# Mutating a nanobody against a nucleotidyltransferase domain

The site posed a problem of mixed chemistry. Phenylalanines and aliphatic side chains, which favor burial, lay beside arginines and a glutamine, which need water or polar partners. The target was a nucleotidyltransferase domain-containing protein from Candidatus Acetothermia bacterium, and the binder was a 118-residue nanobody. All structures and binding effects here were computed, and only experiments could confirm them.

Target sequence: MGERKELLEKELSRLLEFVKKEEPPPEKVILFGSMGRGEEVAEWTDLDIVIIQPTDLPFFQRIRRFLERFNPQVAMDVLIYTPEEFAELASTRRFFREEILERGQVIYERGRDLV

Starting nanobody: EVQLVESGGGLVQPGGSLRLSCTASGMISSLNLMGWYRQAPGNQRELAATIDSGGTTDYADSVKGRFTISRDKNTVYLQMNSLKPEDTAVYYCHLMTLRYGVRLKDYWGQGTQVTVSS

Predicted complex (target, then binder):
């Protein structure tokens, strides 16, 4: 229990250091799902991450390239959208508005210090 | 249940060609990524080629110009030309897709052996 939580928190710290060094860095990174909602960490708990960044890559090529470069050490679901794509999804899809924007936790935002 | 069925591996001489195929069956989102990874003995599994449902491809540097990936719906093909001994590996079909619009799922084939040897 505590071991899994520590692994997830270490991975989140590693992720934040990774995204800060990207060129360009993302505009925002959001943790959602059970950890984003602050739920109790279980042995099977995964990281659910949305990265919002400019890119010319098609959707799945963004994710594949990210996974190869970051090489997650824990189970991770990552979705990568451009700012324009995410704004549209958040305005038109309940899941993006409610589960990601409202119930998620912004863990990185370009140009801001976050706690 | 998603299943990946691979074929086309075998033994070939340097400079020869092989064509791999992989068919994904089951309930699969129309938006997906299919591709081929390879693993030689003692090495980590590495990307060879990918193609998404829109037809956008990507290749490892070591195979660019020699390998061509293509697809027809849920079947992906890897045309491997000018094969070198260094291409000897088990080639795994890979599918990345979304379930329920937001949940990533990866699927892997059982692997097919490609051996390039004189």
């Amino acid at each position: 229990m505590g071991e899994r939580k520590e692994l997830l928190e270490k991975e989140l710290s590693r992720l934040l250091e990774f995204v800060k060094k990207e060129e360009p860095p993302p505009e925002k990174v959001i943790l959602f799902g059970s950890m984003g909602r602050g739920e109790e960490v279980a042995e099977w708990t995964d990281l659910d991450i949305v990265i919002i960044q400019p890119t010319d890559l098609p959707f799945f090529q963004r994710i594949r390239r990210f996974l190869e470069r970051f090489n997650p050490q824990v189970a991770m679901d990552v979705l990568i959208y451009t700012p324009e794509e995410f704004a549209e999804l958040a305005s038109t899809r309940r899941f993006f508005r409610e589960e990601i924007l409202e119930r998620g936790q912004v863990i990185y935002e370009r140009g801001r210090d976050l706690v | 249940e998603v299943q990946l069925v691979e074929s086309g591996g075998g033994l070939v001489q340097p400079g020869g060609s092989l064509r791999l195929s992989c068919t994904a069956s089951g309930m699969i989102s129309s938006l997906n990524l299919m591709g081929w990874y390879r693993q030689a003995p003692g090495n980590q599994r590495e990307l060879a080629a990918t193609i998404d449902s829109g037809g956008t491809t990507d290749y490892a540097d070591s195979v660019k110009g020699r390998f061509t990936i293509s697809r027809d719906k849920n079947t992906v093909y890897l045309q491997m030309n000018s094969l070198k001994p260094e291409d000897t590996a088990v080639y795994y079909c890979h599918l990345m897709t979304l379930r329920y619009g937001v949940r990533l799922k990866d699927y892997w084939g059982q692997g097919t052996q490609v051996t390039v040897s004189s």

Numbering runs sequentially along each chain and follows no antibody scheme. At the start, the binder's CDR3 loop laid M96, L98, V102 and L104 against hydrophobic target residues, including F59, F60, I63, L79, F95 and F96. CDR2 met target P58, Q61 and R64, while L33 in CDR1 and framework L47 added packing. Each step mutated the working design, the best so far, and was compared with it.

## Step 1: I51->K and L98->S

With I51->K in CDR2 and L98->S in CDR3, the nanobody ranked lower. I51 had made no lasting target contact, but L98 had rested against target F59 and F60, rings that a small, polar serine would cover poorly. The variant could not be placed reliably, so the cause stayed uncertain.

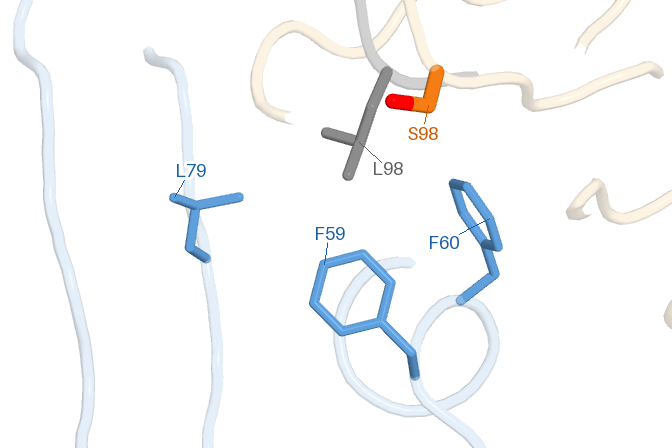
L98->S beside target F59, F60 and L79, with the old side chain gray, the new one orange and target residues blue. Throughout, dashed lines are the polar contacts of just the one model drawn; the text follows the consensus of the predictions, so the two can differ.

## Step 2: D52->N and T56->L

The CDR2 pair D52->N and T56->L was predicted to bind worse. D52 had grazed target P58 and Q61, while T56 had leaned on P58 and formed a backbone hydrogen bond with Q61. No dependable pose emerged to show what removing a charge or adding a greasy side chain had done.

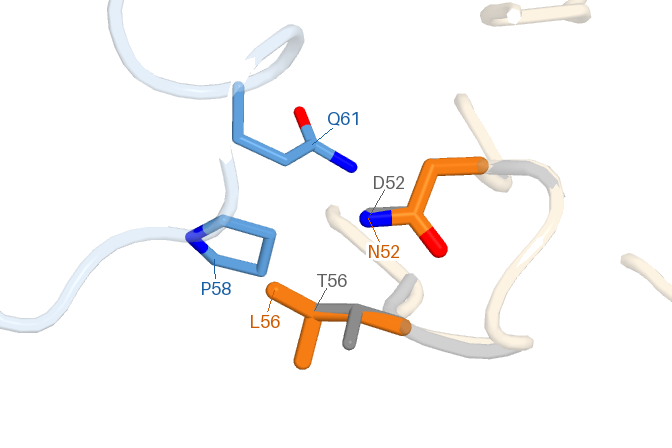
T56->L and D52->N, overlaid on the earlier pose, near target P58 and Q61.

## Step 3: T50->R, D52->W and T97->I

Combining T50->R and D52->W in CDR2 with T97->I in CDR3 lowered the ranking. T50 had hydrogen-bonded to target Q61 and touched R64, whereas D52 and T97 were peripheral. An arginine beside target R64 may have brought repulsion, and tryptophan crowding, but the binding geometry was unresolved.

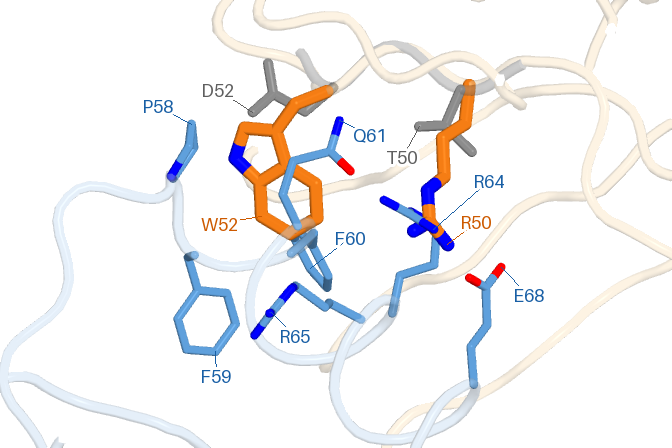
D52->W and T50->R, overlaid on the earlier pose, near target P58, Q61, R64 and R65.

## Step 4: L31->N and D58->E

L31->N in CDR1 and D58->E in CDR2 gave a design predicted to bind far better. D58 had formed a salt bridge with target R64. The longer glutamate paired with both R64 and R65 and lay against Q61, while N31 met target F60 more fully than leucine had. Binder D52 gained contact with target P58, and binder L47 lost R64. The acid's extra reach plausibly helped, though neither mutation was tested alone. Both entered the working design.

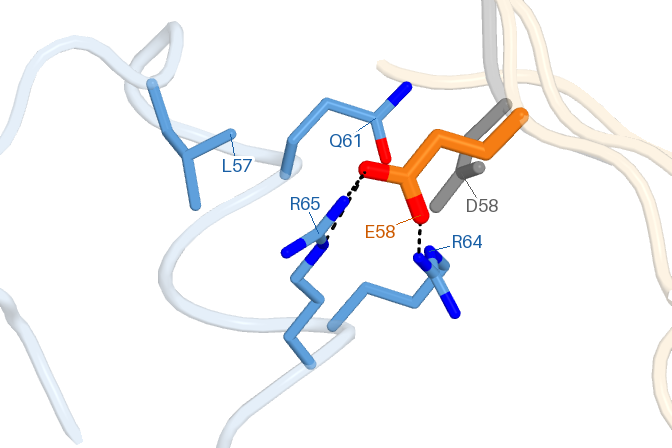
D58->E with target L57, Q61, R64 and R65.

## Step 5: N31->F and D52->E

The ranking fell sharply with N31->F in CDR1 and D52->E in CDR2. N31 had sat against target F60, and D52 against target P58. Both replacements were larger and may have fitted poorly, but the model offered no trustworthy pose in which to check.

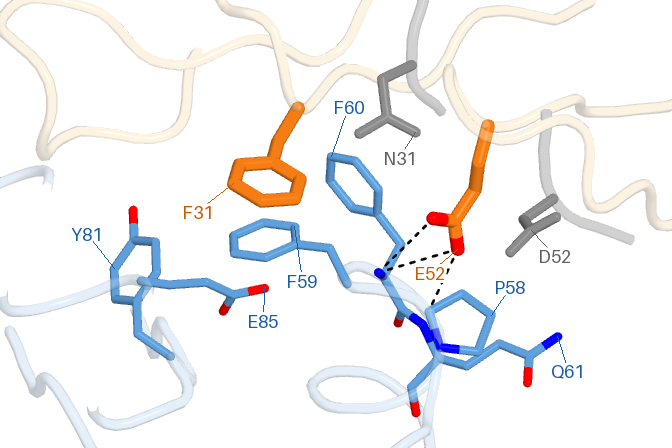
D52->E and N31->F near target P58, F59, F60 and Q61.

## Step 6: T56->N, Y100->D and V102->I

T56->N in CDR2, together with Y100->D and V102->I in CDR3, ranked higher. V102 had touched target F95 and F96, and the larger isoleucine met L79 and F95, still in suitably nonpolar surroundings. N56 stayed against target P58 without the backbone bond to Q61, and binder D52 lost P58. Neither tyrosine nor aspartate at binder position 100 held a lasting contact. The contacts did not clearly explain the gain, and all three mutations were carried forward.

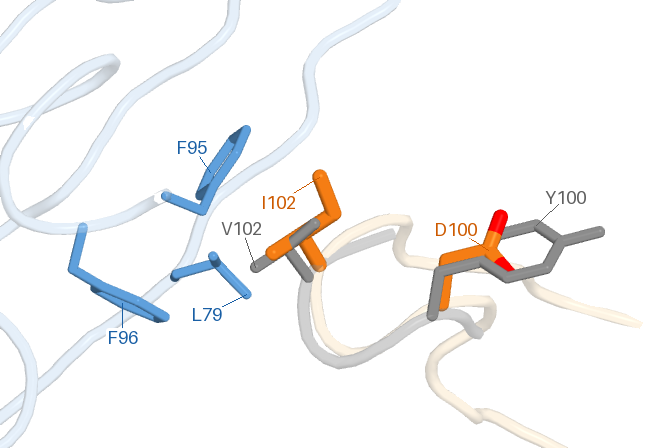
V102->I and Y100->D with target L79, F95 and F96.

## Step 7: N32->D, L33->P and L98->F

Predicted binding was far worse after N32->D and L33->P in CDR1 and L98->F in CDR3. N32 had only brushed target F60, while L33 had contacted F60 and R64, and L98 had covered F59 and F60. Proline restricts the backbone and removes its amide hydrogen, so it may have distorted CDR1. With no credible pose, that remained a guess.

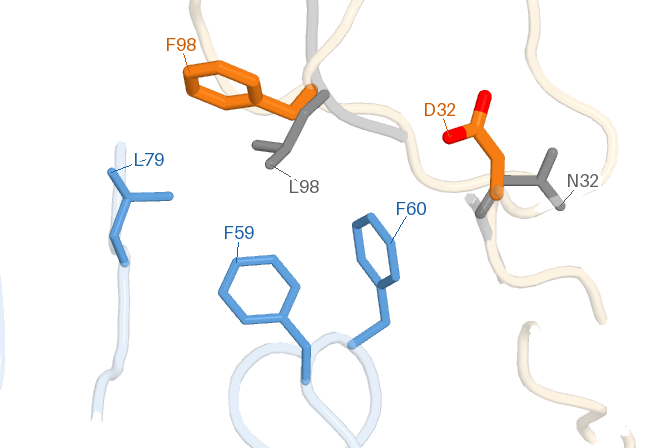
L98->F and N32->D, overlaid on the earlier pose, near target F59, F60 and L79.

## Step 8: L33->W, E58->K and L104->W

A variant carrying L33->W in CDR1, E58->K in CDR2 and L104->W in CDR3 ranked far lower and could not be positioned with confidence. Lysine put a positive charge where E58 had paired with target R64 and R65. Bulky tryptophans replaced leucines that had fitted against target F60 and R64 (L33) and I63 (L104). Repulsion, crowding or both could have been responsible.

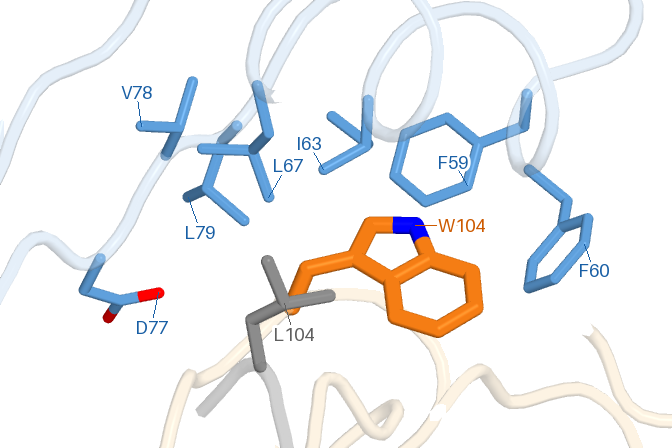
L104->W among target F59, F60, I63, V78 and L79.

## Step 9: M96->W, G101->A and D106->E

The CDR3 mutations M96->W, G101->A and D106->E were predicted to improve binding. W96 kept methionine's contacts with target F60 and I63 and spread its broad ring to R64 and L67. Where glycine had made no stable contact, A101 nestled against target L89 and F96 and formed a backbone hydrogen bond with Y81. Binder position 106 stayed disengaged.

Elsewhere, binder D100 gained a backbone hydrogen bond with target R93, I102 reached target F32, and L104 reached target F59. The contacts from binder L33, T50 and E58 to target R64, Q61 and R65, respectively, were lost. Better nonpolar burial probably outweighed these losses, and all three mutations joined the working design.

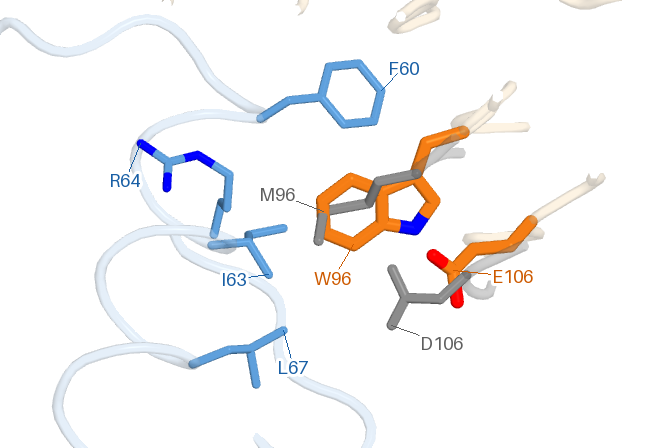
M96->W and D106->E, with target F60, I63, R64 and L67.

## Step 10: N56->E and A101->I

N56->E in CDR2 with A101->I in CDR3 ranked much lower. E56 still touched target P58. I101 retained target F96 but lost L89 and the bond to Y81, and binder L98, D100 and L104 lost target F60, R93 and F59, respectively. The branched side chain may have been too large to let the loop sit closely.

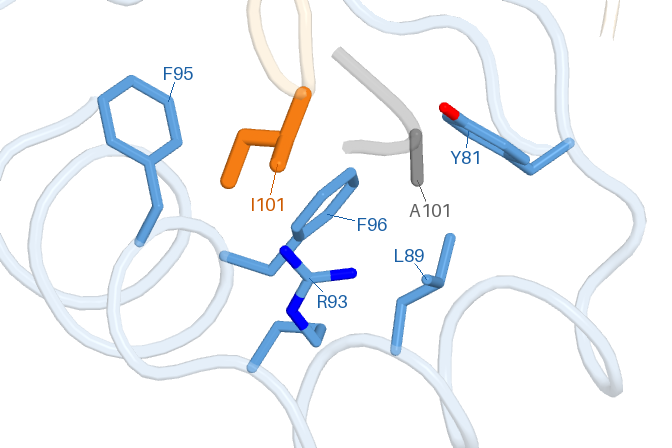
A101->I with target Y81, L89, R93, F95 and F96.

## Step 11: L33->Q and T97->E

After L33->Q in CDR1 and T97->E in CDR3, the nanobody was predicted to bind better. Q33 lay against target F60 as leucine had, and E97, like threonine, only skimmed it. Binder T57 gained a backbone hydrogen bond with target Q61, and L104 gained target F60. The benefit may have been indirect, since the mutated residues' own contacts did not explain it. Both mutations were kept.

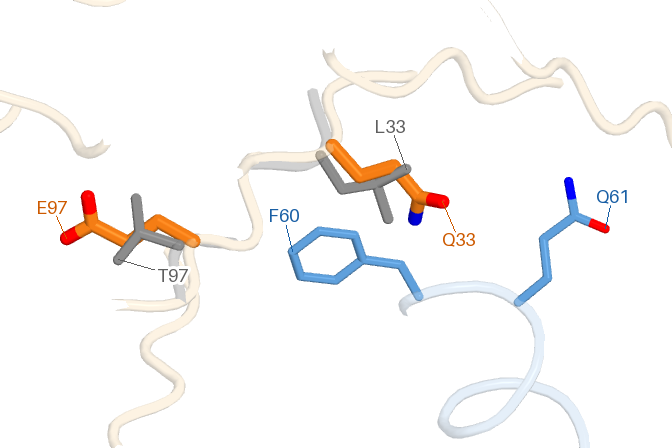
L33->Q and T97->E near target F60 and Q61.

## Step 12: L98->R and A101->S

Making L98->R and A101->S in CDR3 sent the ranking far down. R98 kept target F59 and hydrogen-bonded to Y81, but lost F60, as did binder L104. S101 held none of alanine's contacts with target Y81, L89 and F96. Polar groups probably suited this largely nonpolar surface poorly, despite the new hydrogen bond.

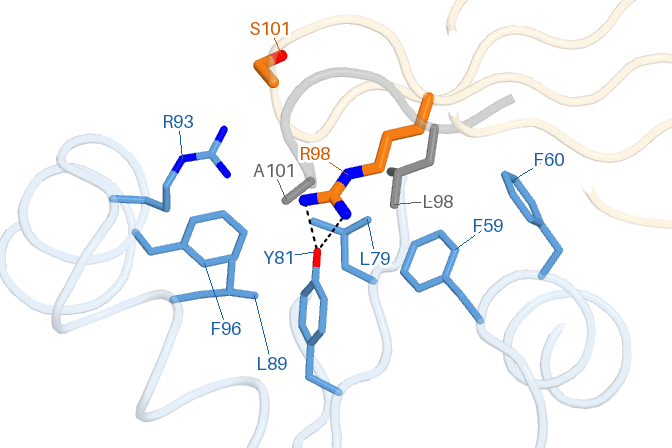
L98->R and A101->S with target F59, F60, Y81, L89 and F96.

## Step 13: N32->D, L98->F and D100->N

N32->D in CDR1, with L98->F and D100->N in CDR3, was predicted to bind far worse. Binder position 32 remained marginal to target F60. F98 added target L79 to F59 and F60, but N100 lost the backbone bond to target R93. Binder A101 also lost target L89, and I102 lost target F32 and L79. The larger ring may have displaced its neighbors, and losing a negative charge near R93 could also have mattered.

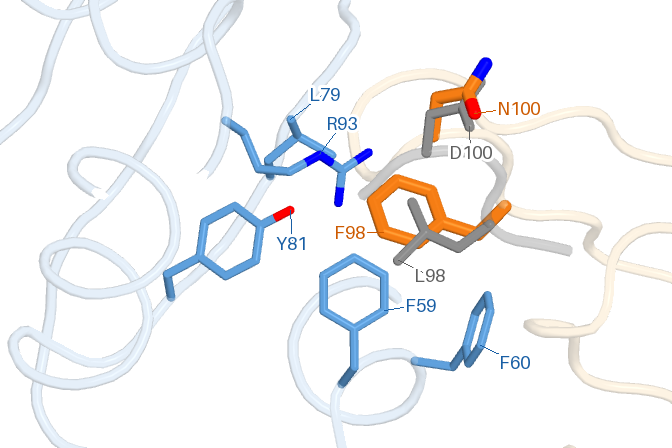
L98->F and D100->N with target F59, F60, L79, Y81 and R93.

## Step 14: N56->L and L98->S

Pairing N56->L in CDR2 with L98->S in CDR3 ranked far lower and left the pose uncertain. N56 had contacted target P58, and L98 target F59 and F60. As in step 1, serine may have left those rings poorly covered, though leucine at position 56 had also featured in a loss in step 2.

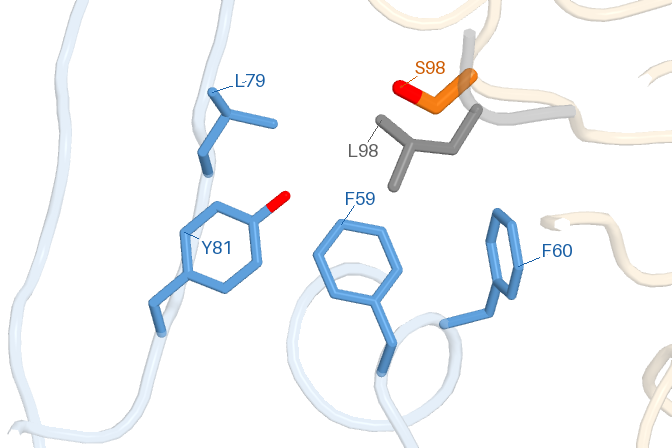
L98->S, overlaid on the earlier pose, near target F59, F60, L79 and Y81.

## Step 15: Q33->L, G54->D and T57->I

Q33->L in CDR1, plus G54->D and T57->I in CDR2, left the ranking about the same. L33 touched target F60 as glutamine had, and position 54 stayed out of steady contact. I57 lost the backbone bond to target Q61, and binder L104 lost F60. These were the contacts gained in step 11, so neither appeared essential. The working design was unchanged.

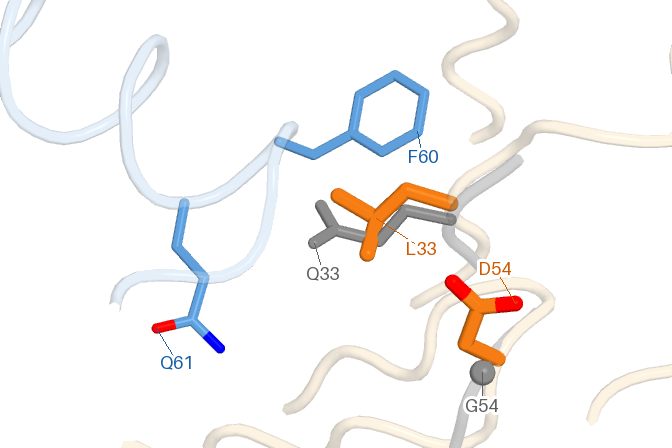
Q33->L and G54->D, with target F60 and Q61.

## Step 16: T57->S, L98->F and L104->G

Much worse binding was predicted for T57->S in CDR2 with L98->F and L104->G in CDR3. S57 lost the bond to target Q61. F98 added target I63 and L79, but glycine gave up L104's contacts with target F59, F60 and L79. The pose shifted, and binder W96, A101 and I102 lost target R64, L89 and F32, respectively. The larger ring apparently could not compensate for the missing leucine, and may itself have pushed the loop aside.

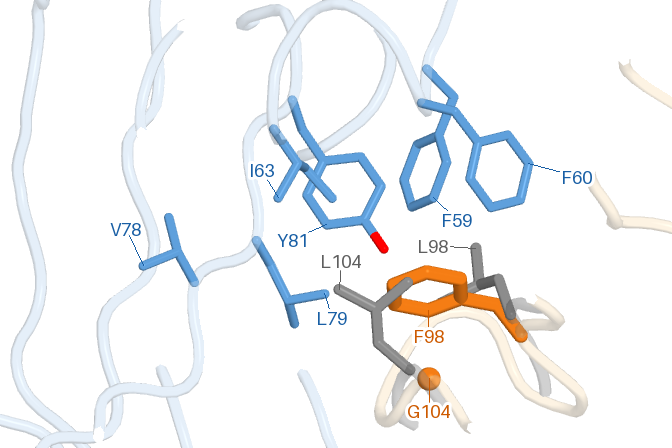
L98->F and L104->G with target F59, F60, I63, V78 and L79.

## Step 17: N31->W, E58->D and W96->V

N31->W in CDR1, E58->D in CDR2 and W96->V in CDR3 together ranked lower. Whereas N31 had by then only grazed target F60, W31 reached F59 and Y81. D58 preserved the Q61 contact and the R64 salt bridge. V96 kept target F60 but lost I63, R64 and L67. Binder I102 gained target I100, and L104 traded target F59 and F60 for I63, while L98 lost F60. Reduced coverage from position 96 seemed the likeliest cause.

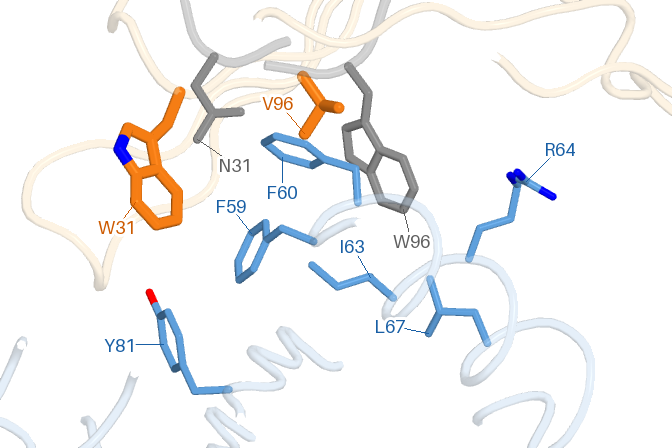
W96->V and N31->W with target F59, F60, I63, R64, L67 and Y81.

## The resulting design

The best design was the one from step 11, which accumulated the mutations of steps 4, 6, 9 and 11. It ranked far higher than the starting nanobody, and its interface was predicted with confidence.

Final nanobody: EVQLVESGGGLVQPGGSLRLSCTASGMISSNNQMGWYRQAPGNQRELAATIDSGGNTEYADSVKGRFTISRDKNTVYLQMNSLKPEDTAVYYCHLWELRDAIRLKEYWGQGTQVTVSS

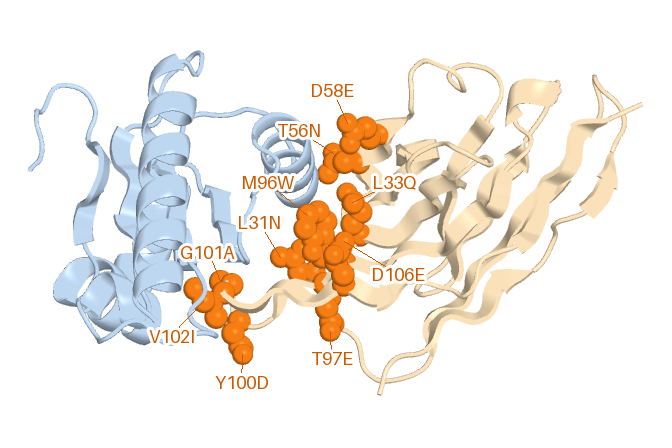
The final complex, with the target pale blue, the binder pale orange and side chains that differ from the start shown as orange spheres.

## What this target wants from a binder

Mutations always came in groups, so preferences at single positions were inferences. The predictions favored a closely fitted, largely hydrophobic CDR3. They favored a broad aromatic at binder position 96, spanning target F60, I63, R64 and L67, and leucines at 98 and 104 against target F59 and F60. Small, nonpolar alanine suited position 101, beside target Y81, L89 and F96, and isoleucine suited 102, among target F32, L79, F95 and F96.

Around this core, they favored an acid at binder position 58, probably glutamate, to pair with target R64, and aspartate at 100, with its backbone bond to target R93. Asparagine served at 56 against target P58, and either glutamine or leucine at 33 against target F60.

The predictions disfavored variants with positive charge at binder positions 50 or 58, serine, arginine or phenylalanine at 98, isoleucine or serine at 101, valine at 96, glycine or tryptophan at 104, and proline or tryptophan at 33. Extra contacts from one enlarged side chain did not pay when the rest of CDR3 lost its fit.